# Editing an antibody Fv against a tail assembly chaperone

Target, a tail assembly chaperone: MTAKFKLVPGGTFKHNVEIPMAGTDELQKLEFVFKRLNTDELKDVQKNFQTRVEELDEQYKTTALSATERDEILRPYMVEYVLAVAEGWELKDEFGAENLAVLLVNYPRAFEAISIQYQRELWSIRQKP

Starting Fv, with its heavy (H:) and light (L:) chains each numbered sequentially: VH: EVQLQQSGPELVQPGASVKISCKTSGYFFFMLGFHWVKQSHGKSLEWIGGIFAILGNESYKQSFKDKATLTVDKSSSTAYMELNSLTSEDSAVYYCATDPFPYWGQGTLVTVSA VL: DILLTQSPAILSVSPGERVSFSCRASQSISDSLHWFQQRINGSPRLLIEYASTLESGIPSRFSGSGSGTDFTLTINSVESEDIADYYCQQYSLDLSTFGSGTKLEIK

Predicted complex (target, then binder):
């Protein structure tokens, strides 16, 4: 019995993202259906977002933005990032740009949680029988 | 694999400040998160706070919010922790580590003279 | 804040024996508990993440179990290189807590 090696594995995988929530010390988990990106595809997603951050920082280099203002401006690009790496979640709410924006507004650390934990899991992908 | 190299030991006077560096190599700095941990002689590990380079967002243990300031410098691939208003209780080894703690620096000894 | 209580403070065992380290959380942390080894004069070394996942490069004699509030690190056959302090950690990206530690001694 041998599992077949695939040169281009593709597809998706499920993973729980731990998202902090104000008002509780308990960890909140949200399961996503992530895309199995290769190294070049992930690098492109990361670079696209990095470019947006750099453009914002250059545009406002002489003007102090609060963390909240900065997050509000970047939020559409955070949504683009998540849509590039994921195609679903366990919630009954429809997965898409509108409800991702609602998630990010209500959970300020969610984007960091999603982006960092996805990258870590992608490098540690374990296929289950 | 990420490698973390911390700055050398510090001997400082009470009331002074110190800034410890944690230089990274071997990975894309933008996607890294960093944690700082205090260990007083003969005692347990104590989480101070963390910072993620992707957005620059900081988090602190409540007891360290007025003591520590975390920053990152993307151009040098370096994370920093500044400790202010030093007292003898701040004498410890301070570690940096990547999120979620698979890679650690070698530690930086800070000694606050009596 | 979550409090992690490790017991016992010191474990003394003979080489080849099975040893278990206990970590108890003051409230449920699901499986968000990591285990670290720290040898004398060394930096902490991640052994187990998320209660039971063995870190790459860690010998298979180490294992972890538990969820919720009660967690266990086990070494199924202790070797002399395992002399160290062992810490549990409640992990979150924006808040973390370490236990008080358990010292492992070899008789």
């Amino acid at each position: 019995m041998t599992a077949k090696f695939k040169l281009v594995p593709g597809g998706t995988f499920k993973h729980n993202v731990e998202i902090p929530m104000a008002g509780t010390d308990e960890l909140q988990k949200l399961e996503f259906v992530f895309k199995r990106l290769n190294t070049d595809e992930l690098k492109d997603v990361q670079k696209n977002f990095q470019t947006r951050v750099e453009e914002l920082d250059e545009q406002y280099k002489t003007t102090a933005l609060s963390a909240t203002e900065r997050d509000e401006i970047l939020r559409p690009y955070m949504v683009e990032y998540v849509l590039a790496v994921a195609e679903g979640w366990e919630l009954k709410d429809e997965f898409g740009a509108e409800n991702l924006a609602v998630l990010l507004v209500n959970y300020p650390r969610a984007f960091e949680a999603i982006s960092i934990q996805y990258q870590r899991e992608l490098w540690s992908i374990r296929q289950k029988p | 694999e990420v490698q973390l190299q911390q700055s050398g030991p510090e001997l400082v006077q009470p009331g002074a400040s110190v800034k410890i560096s944690c230089k990274t190599s071997g990975y894309f700095f933008f996607m890294l998160g960093f944690h700082w941990v205090k260990q007083s002689h003969g005692k347990s590990l104590e989480w101070i706070g963390g910072i993620f380079a992707i957005l620059g967002n900081e988090s602190y243990k409540q007891s360290f919010k007025d003591k520590a300031t975390l920053t990152v410098d993307k151009s040098s691939s370096t994370a920093y922790m500044e400790l202010n208003s030093l007292t003898s209780e701040d004498s410890a080894v301070y570690y940096c580590a990547t999120d979620p703690f698979p890679y650690w620096g070698q530690g930086t000894l800070v000694t606050v003279s009596a | 804040d979550i409090l992690l209580t490790q017991s016992p403070a010191i474990l003394s065992v003979s080489p080849g024996e099975r040893v278990s380290f206990s970590c108890r959380a003051s409230q449920s942390i699901s499986d968000s508990l990591h285990w670290f080894q720290q040898r004398i004069n060394g930096s902490p070394r991640l052994l187990i993440e998320y209660a039971s996942t063995l870190e790459s490069g860690i010998p298979s004699r180490f294992s972890g179990s538990g969820s919720g509030t009660d967690f266990t690190l086990t070494i199924n056959s202790v070797e002399s290189e395992d002399i160290a302090d062992y810490y549990c950690q409640q992990y979150s990206l924006d808040l973390s807590t370490f236990g008080s530690g358990t010292k492992l001694e070899i008789k």

All structures and binding outcomes here are computed predictions, not measurements.

## H:Ser59Gly

Checked in silico, H:Ser59Gly looks like a large downgrade from the parent, meaning the best design so far. H:Ser59, in CDR-H2, hydrogen-bonds to the target's Arg109 (target residues carry no prefix). With glycine, the Fv has no reliably predicted placement. Losing the hydroxyl and loosening the backbone could both contribute. Serine stays.

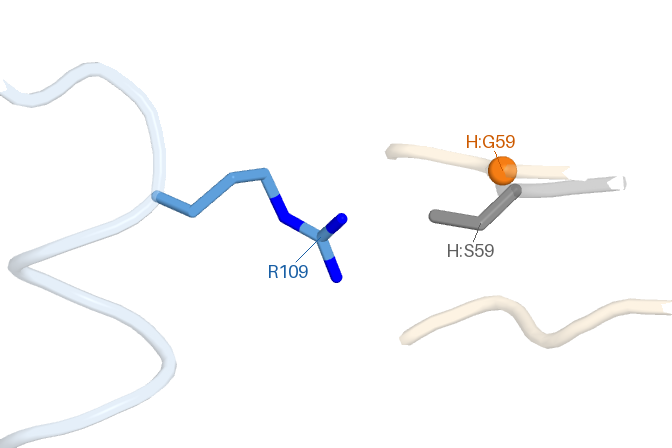
H:Ser59Gly beside Arg109, with the old side chain gray, the new one orange and target residues blue. The close-ups each come from a single predicted structure, whose polar contacts are dashed; some don't hold up in repeat predictions, and the text doesn't count them.

## H:Tyr27Val

The H:Tyr27Val variant should bind more tightly than the parent. The CDR-H1 tyrosine hydrogen-bonds to Gln119 and rests against it and Trp123, whereas valine makes no lasting contact.

The benefit may come from neighbors resettling. H:Met31 trades packing against Ser115 and Gln119 for contact with Tyr81 and a backbone hydrogen bond to Gln119. H:Phe52 reaches Phe111, although H:Phe30 leaves Phe49. This mutant becomes the parent.

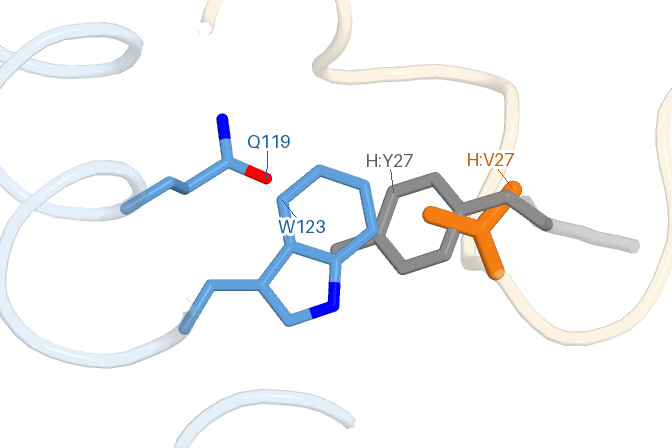
H:Tyr27Val with Gln119 and Trp123.

## L:Leu93Met

The L:Leu93Met substitution is predicted to be neutral for affinity. In CDR-L3, leucine touches Pro20, Glu112 and Ala113, and its backbone hydrogen-bonds to Arg109. The more flexible methionine keeps that packing and extends it to Arg109 and Ile116. However, the backbone bond disappears, as does the bond from H:Asn57 to Glu112. Gains and losses plausibly cancel, and leucine stays.

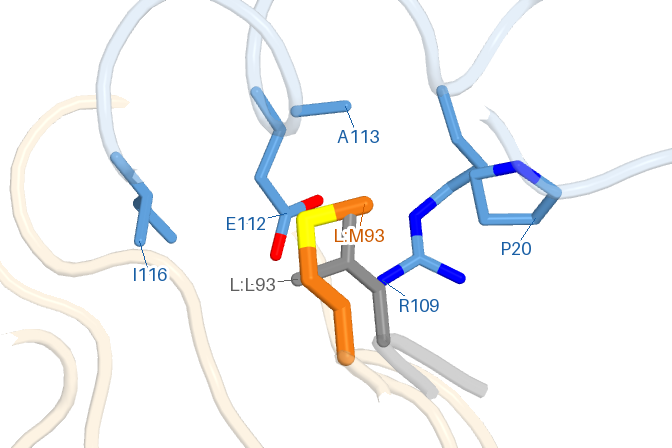
L:Leu93Met among Pro20, Arg109, Glu112, Ala113 and Ile116.

## H:Met31Leu, H:Phe52Ile, L:Leu54Val and L:Leu93Trp

Introduce H:Met31Leu, H:Phe52Ile, L:Leu54Val and L:Leu93Trp together, and you get a steep decline in predicted binding. H:Met31 lies against Gln46, Tyr81 and Phe111, but leucine here only grazes Gln119. H:Ile52 keeps Glu112 while losing the phenylalanine's contacts with Phe111 and Ile116.

In CDR-L2, L:Val54 gives up a marginal touch on Gln127. L:Trp93 retains the leucine's packing and hydrogen-bonds to the backbone of Glu18. Elsewhere, the salt bridge from H:Lys74 to Asp57 breaks. Poorer coverage of the target's aromatic residues is a plausible cause, but no single edit can be blamed. None is kept.

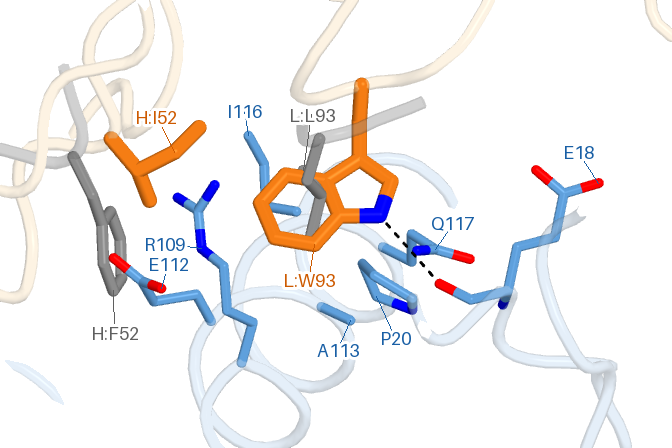
L:Leu93Trp and H:Phe52Ile with Glu18, Pro20, Arg109, Glu112, Ala113, Ile116 and Gln117.

## H:Phe28Gln, H:Phe30Leu, H:Ile54Lys and L:Leu93Gln

With H:Phe28Gln, H:Phe30Leu, H:Ile54Lys and L:Leu93Gln, the complex is expected to form far less readily. In the parent, H:Phe28 meets Gln46 and Lys47, H:Phe30 meets Gln50, and H:Ile54 covers Phe49, Gln50 and Val53, all on one target helix. L:Leu93 sits by Pro20 and Ala113.

The mutant yields no trustworthy arrangement from which to read new contacts. Making several greasy side chains polar, charged or smaller probably removes too much nonpolar packing, though their individual effects are unknown. The parent stands.

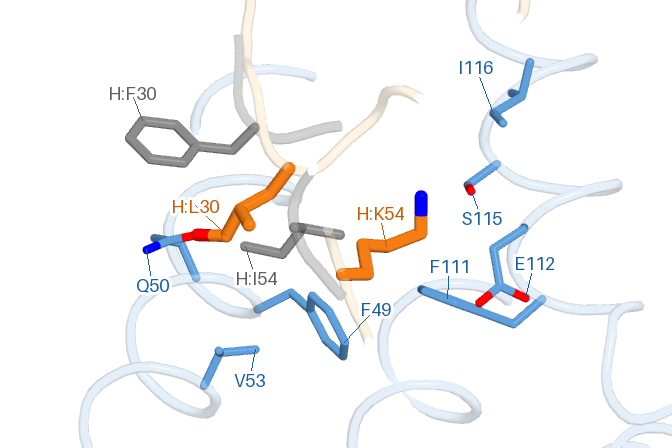
H:Ile54Lys and H:Phe30Leu with Phe49, Gln50, Val53, Phe111, Glu112, Ser115 and Ile116.

## H:Phe52Tyr

Against the target, the H:Phe52Tyr variant is predicted to perform worse than the parent. This CDR-H2 ring still touches Glu112 and Ile116 and now hydrogen-bonds to Ser115, but it loses Phe111. Arg109 exchanges its salt bridge with L:Asp94 for a hydrogen bond with H:Ser59. The added hydroxyl seems not to repay the lost aromatic contact, so phenylalanine stays.

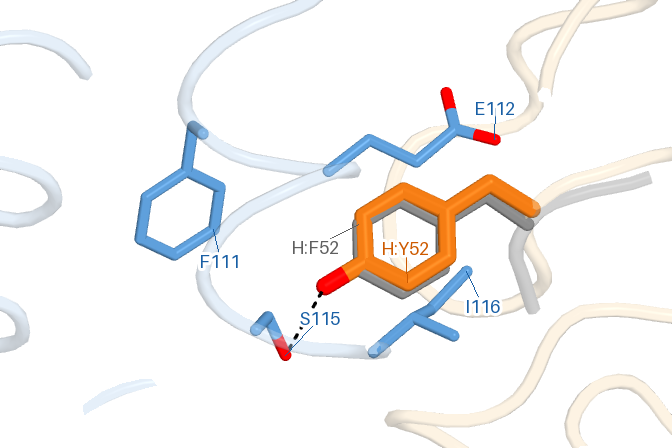
H:Phe52Tyr with Phe111, Glu112, Ser115 and Ile116.

## H:Phe28Trp

In silico, H:Phe28Trp looks like a wash. Both rings lie against Gln46 and Lys47, so the larger one finds no new partner, and H:Asn57 loses its bond to Glu112. This CDR-H1 site appears to tolerate extra bulk without rewarding it. The edit is dropped.

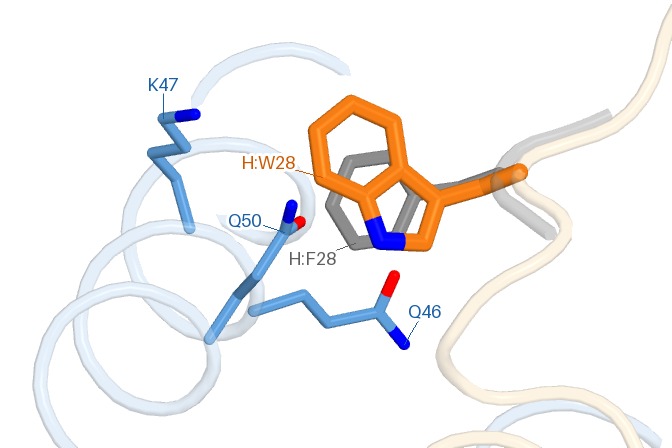
H:Phe28Trp with Gln46, Lys47 and Gln50.

## H:Gly56Glu

The H:Gly56Glu variant should bind more tightly than the parent. Neither residue holds a consistent contact with the target from this CDR-H2 position, so contacts do not explain the gain. Replacing glycine might steady the loop, but that is conjecture. This mutant becomes the parent.

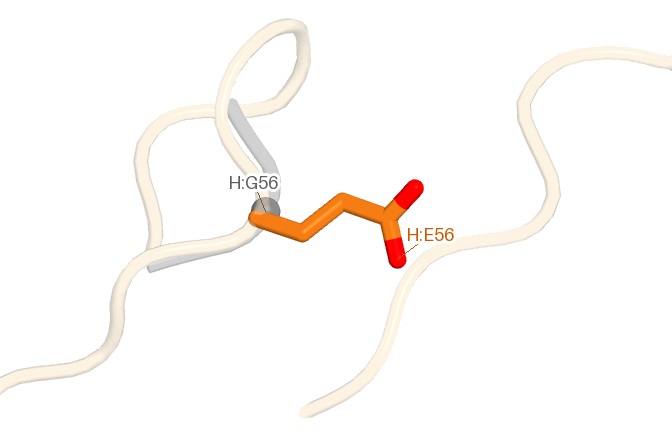
H:Gly56Glu, with no target residue close enough to draw.

## H:Pro100Met

The H:Pro100Met substitution leaves computed affinity about where it was. In CDR-H3, proline touches Ile116, Gln119 and Arg120, while methionine touches Gln117 and Arg120. Around it, H:Pro102 gains Arg120, L:Tyr50 shifts from Arg120 to Glu18, and H:Phe101 leaves Trp123. The contacts seem to be redistributed without net benefit, and proline stays.

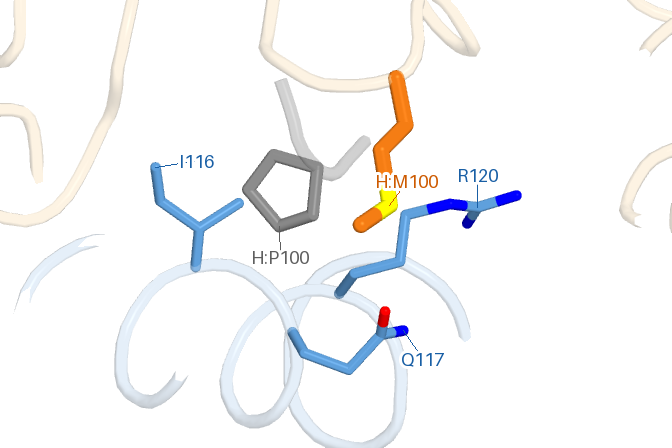
H:Pro100Met with Ile116, Gln117 and Arg120, the old binder laid onto the new pose.

## H:Met31Ile

Introducing H:Met31Ile brings a large drop in modelled binding. Methionine reaches Gln46, Tyr81 and Phe111, with its backbone bonded to Gln119. Isoleucine sustains none of this, and H:Phe28 and H:Ile54 lose Gln46 and Val53, respectively. Isoleucine is also hydrophobic, so shape is the likelier problem: branching next to the backbone may keep it from entering the site. Methionine stays.

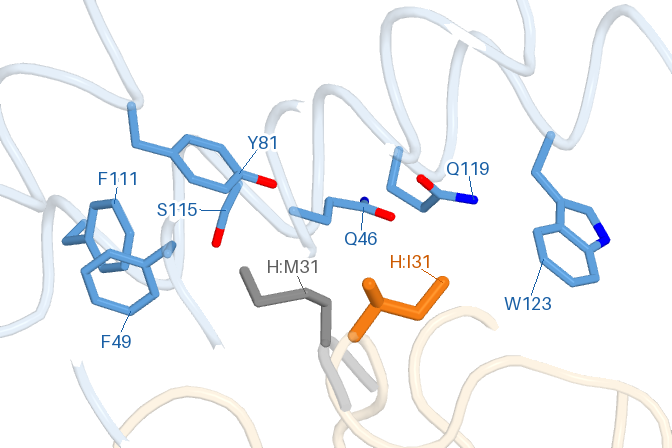
H:Met31Ile with Gln46, Phe49, Tyr81, Phe111, Ser115, Gln119 and Trp123.

## H:Ile54Ala, H:Asn57Arg, H:Phe101Leu and L:Ser32Arg

With H:Ile54Ala, H:Asn57Arg, H:Phe101Leu and L:Ser32Arg, the complex is predicted to form more readily. Where H:Asn57 hydrogen-bonds to Glu112, arginine forms salt bridges with Asp71 and Glu112 and bonds to the backbone of Pro108. It also lies against Arg109, despite their like charges. In CDR-L1, L:Arg32 replaces serine's hydrogen bond to Glu18 with a salt bridge and leans on Leu27, while L:Asp31 no longer sits close to the like-charged Glu18.

The smaller residues give up packing: H:Ala54 only skims Phe49, Val53 and Arg70, and H:Leu101 hardly reaches Trp123. Meanwhile, H:Phe28 picks up Gln50 and H:Phe30 picks up Val53. Better charge pairing is an appealing explanation, but no edit is tested alone. All four pass into the new parent.

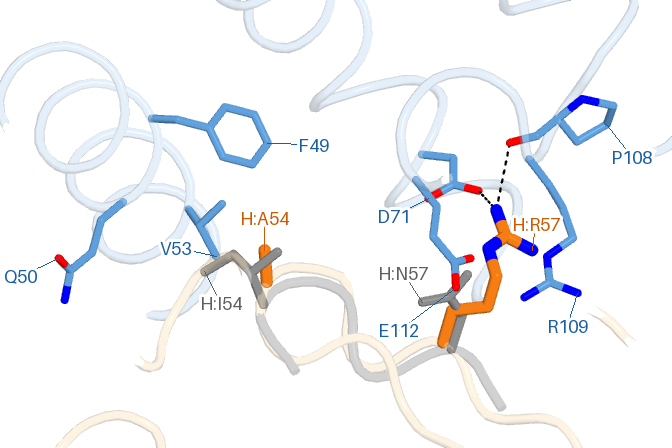
H:Asn57Arg and H:Ile54Ala with Phe49, Gln50, Val53, Asp71, Pro108, Arg109 and Glu112.

## L:Asp94Thr

The L:Asp94Thr variant performs on par with the parent in the prediction. Threonine gives up this CDR-L3 position's salt bridge to Arg109 and touches Pro20 instead. H:Ser59 now hydrogen-bonds to Arg109, and H:Arg57 settles against Glu112, which may compensate. Aspartate stays.

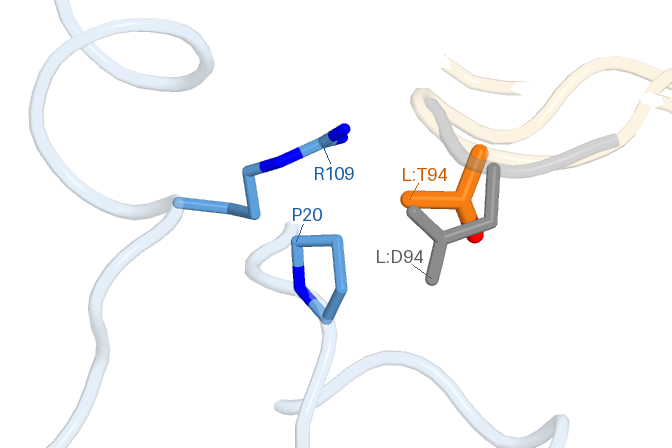
L:Asp94Thr with Pro20 and Arg109.

## H:Glu58Thr

Checked computationally, H:Glu58Thr looks like an even trade. Neither side chain engages the target steadily, which fits a tolerant spot in CDR-H2. Elsewhere, L:Asp31 comes near Glu18 again, without evident cost. The parent is unchanged.

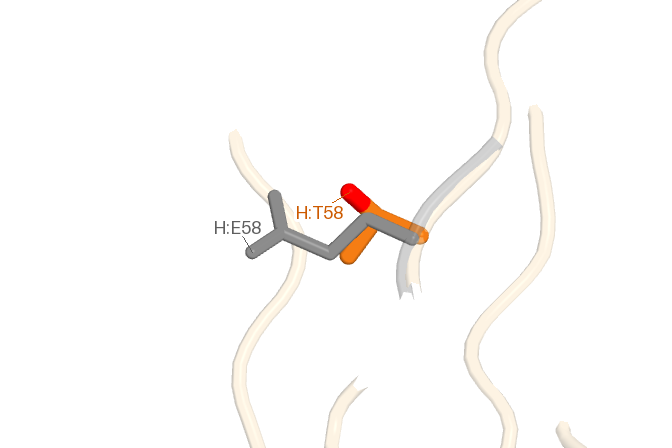
H:Glu58Thr, with no target residue within drawing range.

## H:Met31Leu

The H:Met31Leu variant should bind about as well as the parent. Leucine preserves methionine's current contacts with Phe49, Tyr81 and Phe111 and adds Ser115, while losing Gln46 and the backbone bond to Gln119.

Leucine branches farther from the backbone than isoleucine, which may be why it fits. Its poor showing in the earlier combined mutant could reflect the accompanying edits or the different parent. Methionine stays.

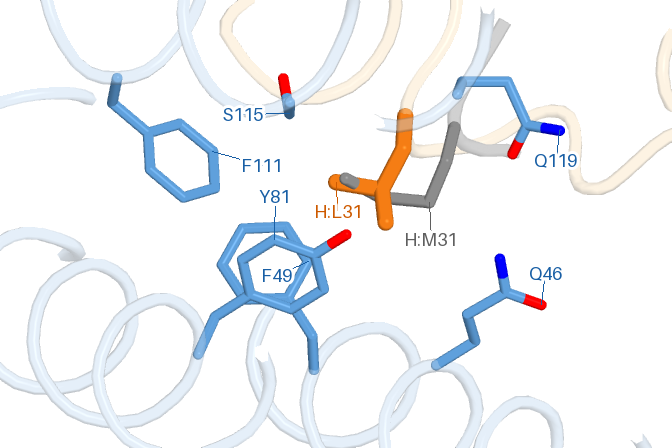
H:Met31Leu with Gln46, Phe49, Tyr81, Phe111, Ser115 and Gln119.

## What the predictions favor

The best design carries H:Tyr27Val, H:Ile54Ala, H:Gly56Glu, H:Asn57Arg, H:Phe101Leu and L:Ser32Arg. It is predicted to bind far better than the start, with a confidently modelled interface.

Final Fv: VH: EVQLQQSGPELVQPGASVKISCKTSGVFFFMLGFHWVKQSHGKSLEWIGGIFAALERESYKQSFKDKATLTVDKSSSTAYMELNSLTSEDSAVYYCATDPLPYWGQGTLVTVSA VL: DILLTQSPAILSVSPGERVSFSCRASQSISDRLHWFQQRINGSPRLLIEYASTLESGIPSRFSGSGSGTDFTLTINSVESEDIADYYCQQYSLDLSTFGSGTKLEIK

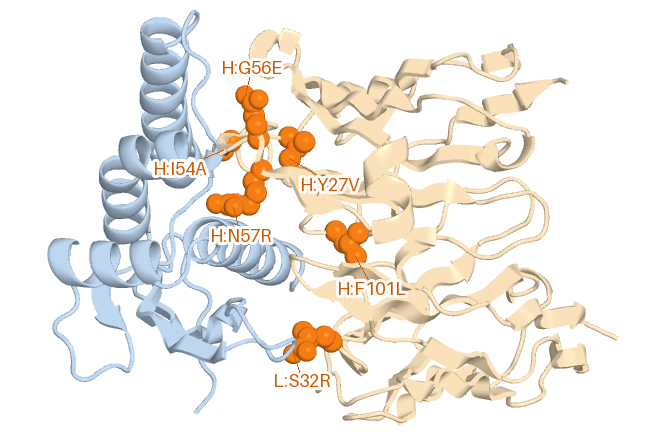
The whole final complex, with the target pale blue, the binder pale orange and side chains that differ from the start as orange spheres.

The predictions favor nonpolar cover for the target's helices. Methionine or leucine at H:31 meets Phe49, Tyr81 and Phe111, and H:Phe52 meets Phe111 and Ile116. An aromatic ring at H:28, together with H:Phe30 and H:Leu55, covers the surface around Gln46, Phe49 and Met78. Leucine or methionine at L:93 suits Pro20 and Ala113.

Around this core, the favored design pairs opposite charges: H:Arg57 with Asp71 and Glu112, L:Arg32 with Glu18, H:Lys74 with Asp57, and H:Asp99 and L:Glu49 with Arg120. The arginines have support only as part of a combined mutant. Valine at H:27 and glutamate at H:56 are favored despite making no steady attractive contact.

The predictions argue against glycine at H:59, isoleucine at H:31, tyrosine at H:52, and stripping several hydrophobic contacts at once in favor of polar side chains.